User: The target is an Lrp/AsnC family transcriptional regulator, the leucine-responsive regulatory protein of Hydrocarboniphaga.

Target sequence: MPDTSNIVASTLDRLDHRILAGLARDARISNLALAEQVGLSPAACLRRVKQLEERGVLGGYTTMVQRKALGLNVEAFVQISLERQTPDNVDRLHDAIRGLPEVRACYLMTGSVDYLLHIVTSDLDAYAELMSRNLLALPGIKDVRSSFVLKCEKREPGIYVV

Starting minibinder: HLTEAERKENGRTMAENHLLNLREGMWAIARMPLSDDEKREKMEKAYEKTLGEVEALVKEYNLADSDLAYMKGFIEKVRPFGEAQVEKEAAKR

Model: Every structure and change in binding described here is computed rather than measured.

User: What happens with tyrosine in place of the binder's Asn10, asparagine in place of Arg23 and tyrosine in place of Arg31?

Model: Asn10 touches target Leu150, Arg23 hydrogen-bonds to target Ala128 and Ser132, and Arg31 engages target Glu83 and Ile141. The result is a large predicted loss, with no reliable binding geometry. Removing both arginines may explain it, though no substitution is tested alone.

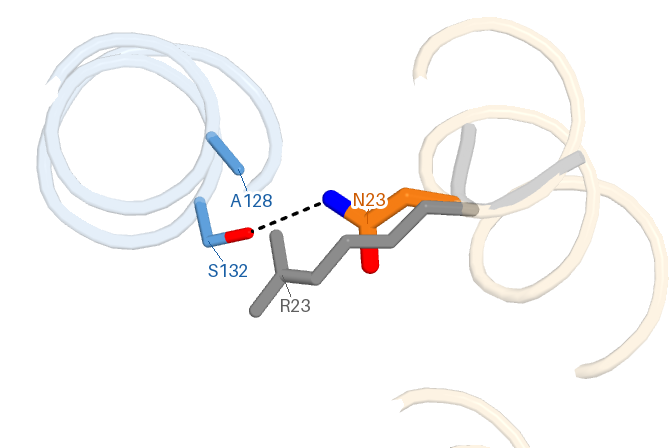
Asparagine (orange) in place of binder Arg23 (gray), with target Ala128 and Ser132 (blue). These views use one predicted model apiece and draw its polar contacts as dashes; the description keeps to bonds found in a majority of the models.

User: And isoleucine in place of each of Thr13, Leu20 and Val86?

Model: Thr13 rests against target Phe148 and Leu150, Leu20 against target Tyr127, Ala128 and Phe148, and Val86 makes no lasting contact. This mutant is predicted to be beneficial and becomes the template for further substitutions. Ile13 and Ile20 keep those partners, Ile20 adds target Leu124, and binder Glu24 and Trp27 pack more extensively. A snugger hydrophobic fit along the first helix is plausible, but the credit cannot be divided.

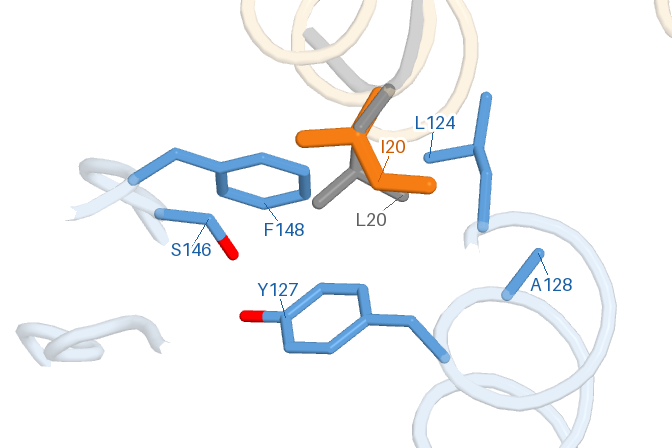
Isoleucine in place of binder Leu20, with target Leu124, Tyr127, Ala128 and Phe148.

User: What about aspartate in place of Trp27?

Model: Trp27 hydrogen-bonds to the backbone of target Leu136 and covers that residue and Ile141 through Val144. Replacing it is predicted to be strongly deleterious. Aspartate reaches only Leu136, and binder Arg31 loses its salt bridge to target Glu83. A small, charged group probably cannot stand in for the broad ring.

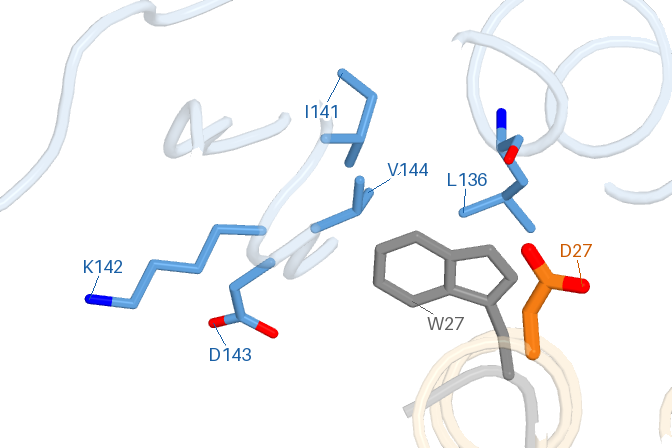
Aspartate in place of binder Trp27, with target Leu136 and Ile141 through Val144.

User: Threonine in place of Ile13, tyrosine in place of Ile20 and glutamine in place of Arg23?

Model: Both isoleucines touch target Phe148, while Arg23 bonds to target Ala128 and Ser132. There is a predicted loss. Thr13 keeps its neighbors, Tyr20 trades target Leu124 for Met131 and Ser146, and Gln23 loses the Ser132 bond. The ring's bulk and glutamine's shorter reach could both contribute.

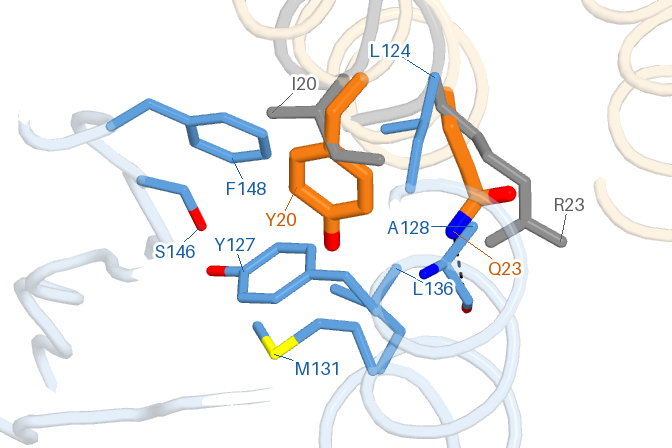
Tyrosine and glutamine in place of binder Ile20 and Arg23, with target Leu124, Ala128 and Met131.

User: How about phenylalanine in place of Ile20, tyrosine in place of Phe74 and histidine in place of Phe81?

Model: Ile20 and, from the third helix, Phe74 both meet target Leu124, while Phe81 grazes target Ser132 and Leu136. A large predicted loss follows. The binder cannot be placed with confidence, so contacts offer no explanation.

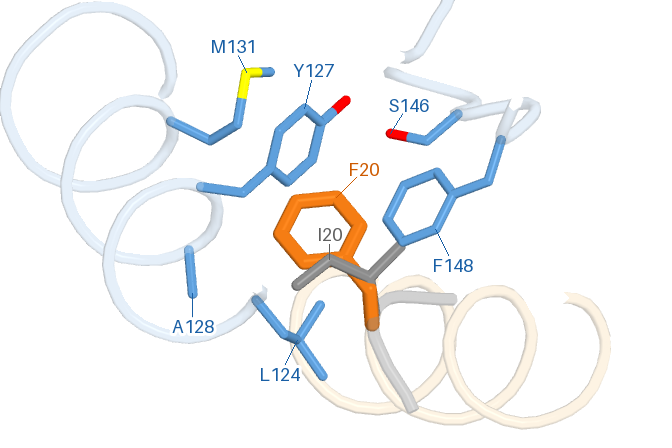
Phenylalanine in place of binder Ile20, with target Leu124, Tyr127, Met131 and Phe148.

User: And phenylalanine in place of Ile20 alone?

Model: Ile20 sits among target Leu124, Tyr127, Ala128 and Phe148. This substitution is predicted to be strongly deleterious by itself, again leaving the complex uncertain. The rigid ring may be hard to accommodate here, and could account for the previous loss.

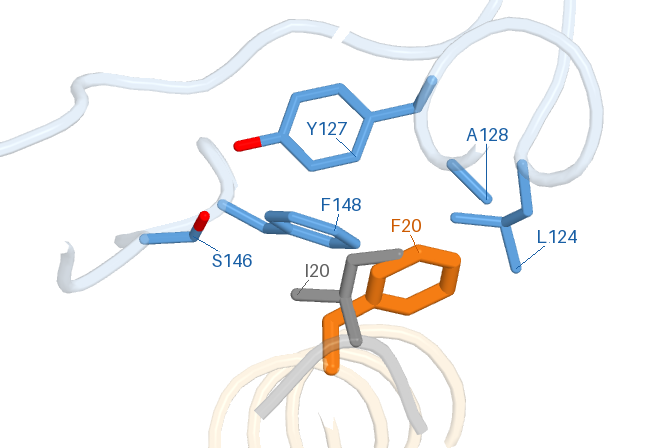
Phenylalanine in place of binder Ile20, with target Leu124, Tyr127, Ala128 and Phe148.

User: What does methionine in place of Glu24 do?

Model: Glu24 lies against target Arg145 and hydrogen-bonds to both backbone and side chain of target Ser146. The substitution brings a predicted loss. Methionine turns to target Met131 and Leu136, and binder Trp27 slips off target Asp143 and Val144. The new nonpolar contacts apparently do not repay the missing hydrogen bonds.

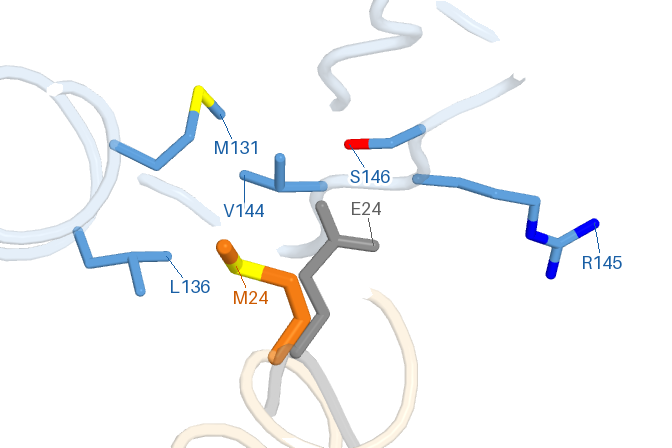
Methionine in place of binder Glu24, with target Met131, Leu136, Arg145 and Ser146.

User: Valine in place of Ile13, tyrosine in place of Asn21 and arginine in place of Trp27?

Model: Ile13 touches target Phe148 and Leu150, Asn21 brushes target Arg145 and Ser146, and Trp27 spans target Leu136 and Ile141 through Val144. The predicted loss is large, and no dependable complex emerges. Removing tryptophan is a likely cause, given the aspartate mutant, though the other substitutions may matter.

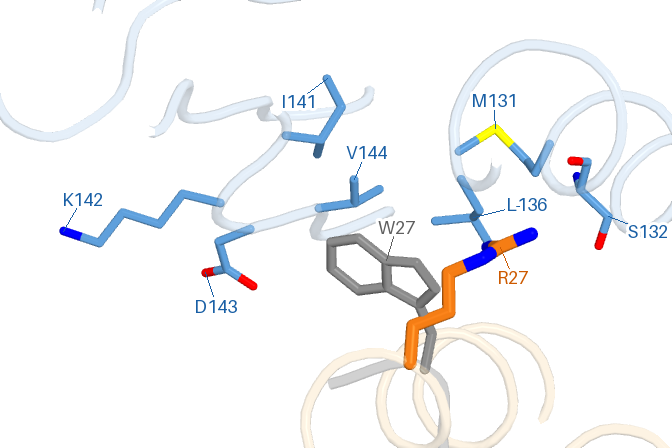
Arginine in place of binder Trp27, overlaid on the template's pose, with target Leu136 and Ile141 through Val144.

User: What about phenylalanine in place of Arg31, leucine in place of Phe74 and glutamate in place of Lys77?

Model: Arg31 and Lys77 form salt bridges with target Glu83 and Asp125, respectively, and Phe74 leans on target Leu124. The combination is predicted to be strongly deleterious. Both bridges vanish, Leu74 scarcely reaches Leu124, and binder Leu19 loses it too. Lost charge pairing probably contributes, especially as Glu77 could repel Asp125.

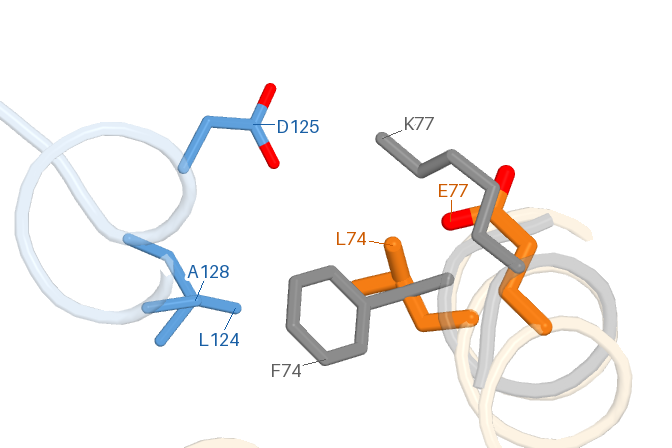
Leucine and glutamate in place of binder Phe74 and Lys77, with target Leu124, Asp125 and Ala128.

User: And threonine in place of Ile20?

Model: Ile20 contacts target Leu124, Tyr127, Ala128 and Phe148. Threonine gives a large predicted loss. It retains only the aromatic partners, and binder Glu24, Trp27 and Arg31 also shed contacts. Although branched like isoleucine, it seems too small and polar for this patch.

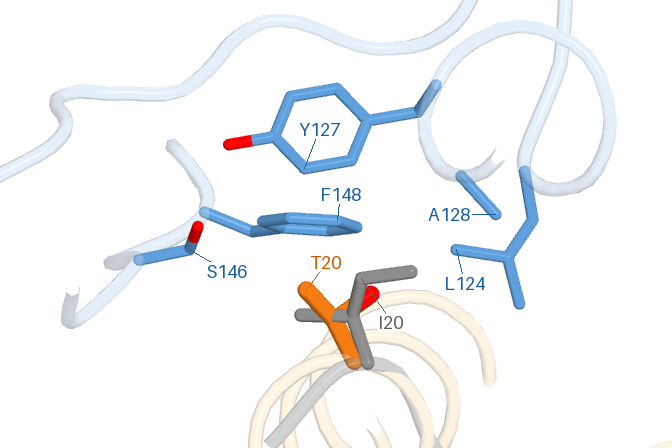
Threonine in place of binder Ile20, with target Leu124, Tyr127, Ala128 and Phe148.

User: Isoleucine in place of Asn10, tryptophan in place of Glu16 and phenylalanine in place of Ile20?

Model: Asn10 meets target Leu150, while Glu16 and Ile20 share target Leu124 and Phe148. This mutant is predicted to be deleterious, though less so than Phe20 alone. The new residues keep the old partners, but binder Asn17 loses its hydrogen bonds to the target backbone, and binder Leu19 leaves Leu124. The larger rings may nudge the helix out of position.

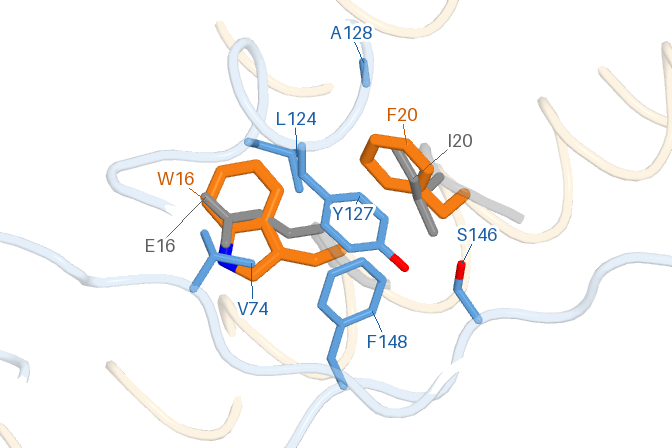
Tryptophan and phenylalanine in place of binder Glu16 and Ile20, with target Val74, Leu124 and Phe148.

User: What happens with lysine in place of Ala28?

Model: Ala28, on the first helix, has no stable contact with the target. Lysine brings a predicted gain, and this mutant becomes the template. Lys28 forms a salt bridge with target Asp143, which probably outweighs the packing lost between binder Glu24 and target Ser146.

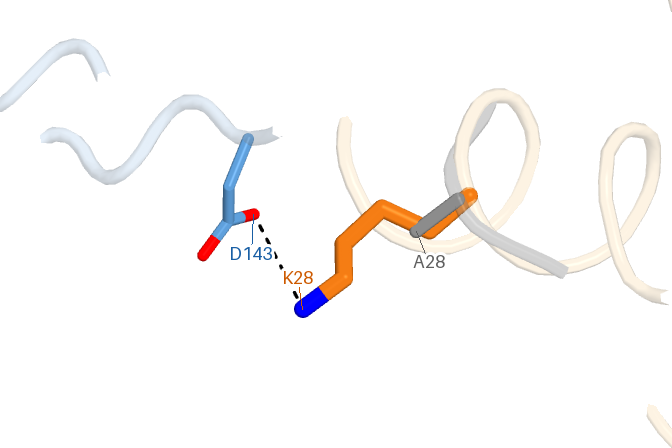
Lysine in place of binder Ala28, with target Asp143.

User: Tyrosine in place of Asn17, isoleucine in place of Glu24 and threonine in place of Arg31?

Model: Each original residue hydrogen-bonds to the target backbone: Asn17 at Ser146 and Phe148, Glu24 at Ser146, and Arg31 at Ile141. The outcome is a large predicted loss. Tyr17 and Ile24 only skim the target, Thr31 has no lasting partner, and binder Arg23 loses its bond to target Ala128. Stripping these polar anchors together is the likely cause.

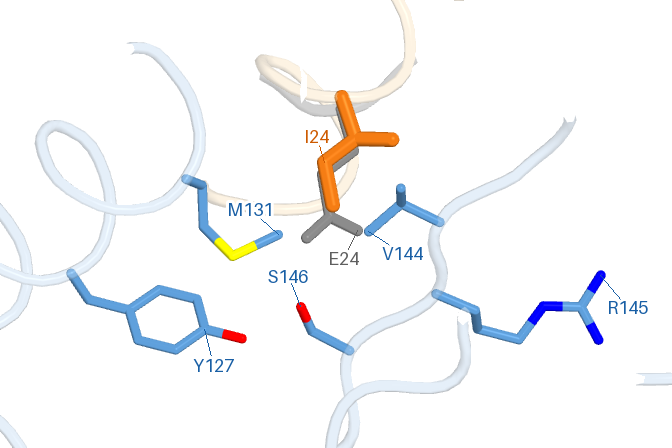
Isoleucine in place of binder Glu24, with target Met131, Val144 and Ser146.

User: How about threonine in place of Asn17, asparagine in place of Lys28 and tryptophan in place of Phe74?

Model: Asn17 bonds to target Ser146 and Phe148, Lys28 pairs with target Asp143, and Phe74 touches target Leu124. Together the substitutions are predicted to be deleterious. Thr17 hardly reaches the strand, Asn28 offers a hydrogen bond instead of a salt bridge, and binder Ile13 loses Phe148. Trp74 adds contacts with target Ala128 and Asp125, apparently too little to compensate.

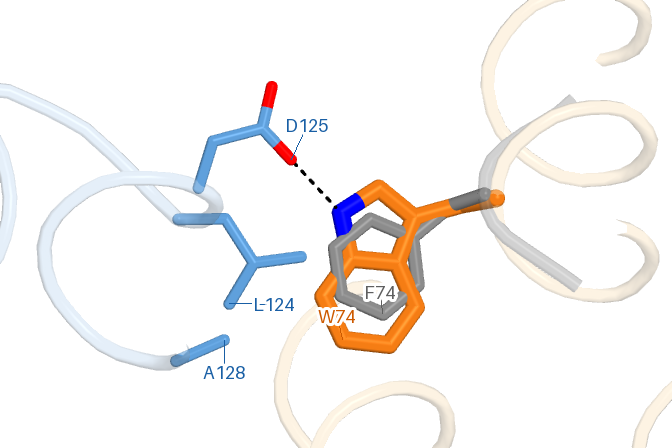
Tryptophan in place of binder Phe74, with target Leu124, Asp125 and Ala128.

User: And glutamine in place of Asn10?

Model: Asn10 rests on target Leu150. The substitution is predicted to be neutral, so the template stays. Glutamine keeps that contact, suggesting that either amide serves.

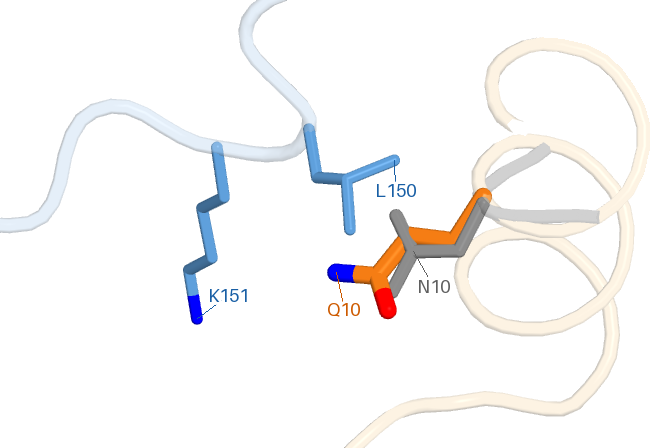
Glutamine in place of binder Asn10, with target Leu150 and Lys151.

User: Which design comes out best?

Model: The template carrying Ile13, Ile20, Lys28 and Ile86, with a confidently modelled interface and a large predicted gain over the start.

Its sequence: HLTEAERKENGRIMAENHLINLREGMWKIARMPLSDDEKREKMEKAYEKTLGEVEALVKEYNLADSDLAYMKGFIEKVRPFGEAQIEKEAAKR

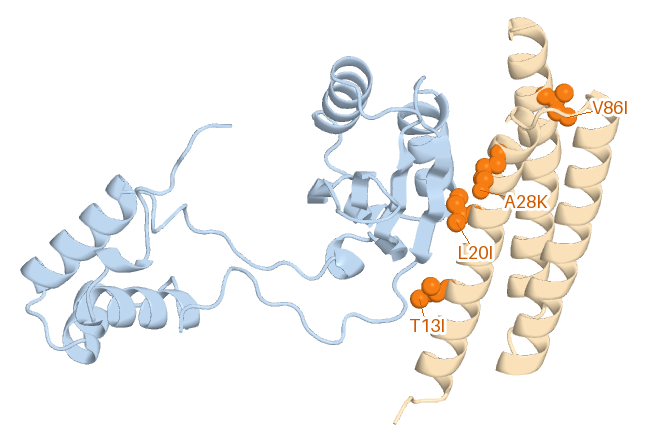
The final complex, with the target pale blue, the binder pale orange and side chains that differ from the start as orange spheres.

User: What does this target want from a binder?

Model: The predictions favor a first helix that combines hydrophobic packing with polar anchors. Binder Ile13 and Ile20 suit the patch around target Phe148, and the broad ring of Trp27 suits the one around target Leu136. Binder Asn17 and Glu24 hydrogen-bond to the target's strand at Ser146, and Arg23 to its helix at Ala128 and Ser132. Positive charges at binder positions 28, 31 and 77 match target Asp143, Glu83 and Asp125, while binder Phe74 adds packing against target Leu124.

Single substitutions argue against phenylalanine or threonine at binder position 20, methionine at 24 and aspartate at 27. Removing Asn17, Arg23, Arg31 or Lys77 also looks unfavorable, though that evidence comes only from combined substitutions.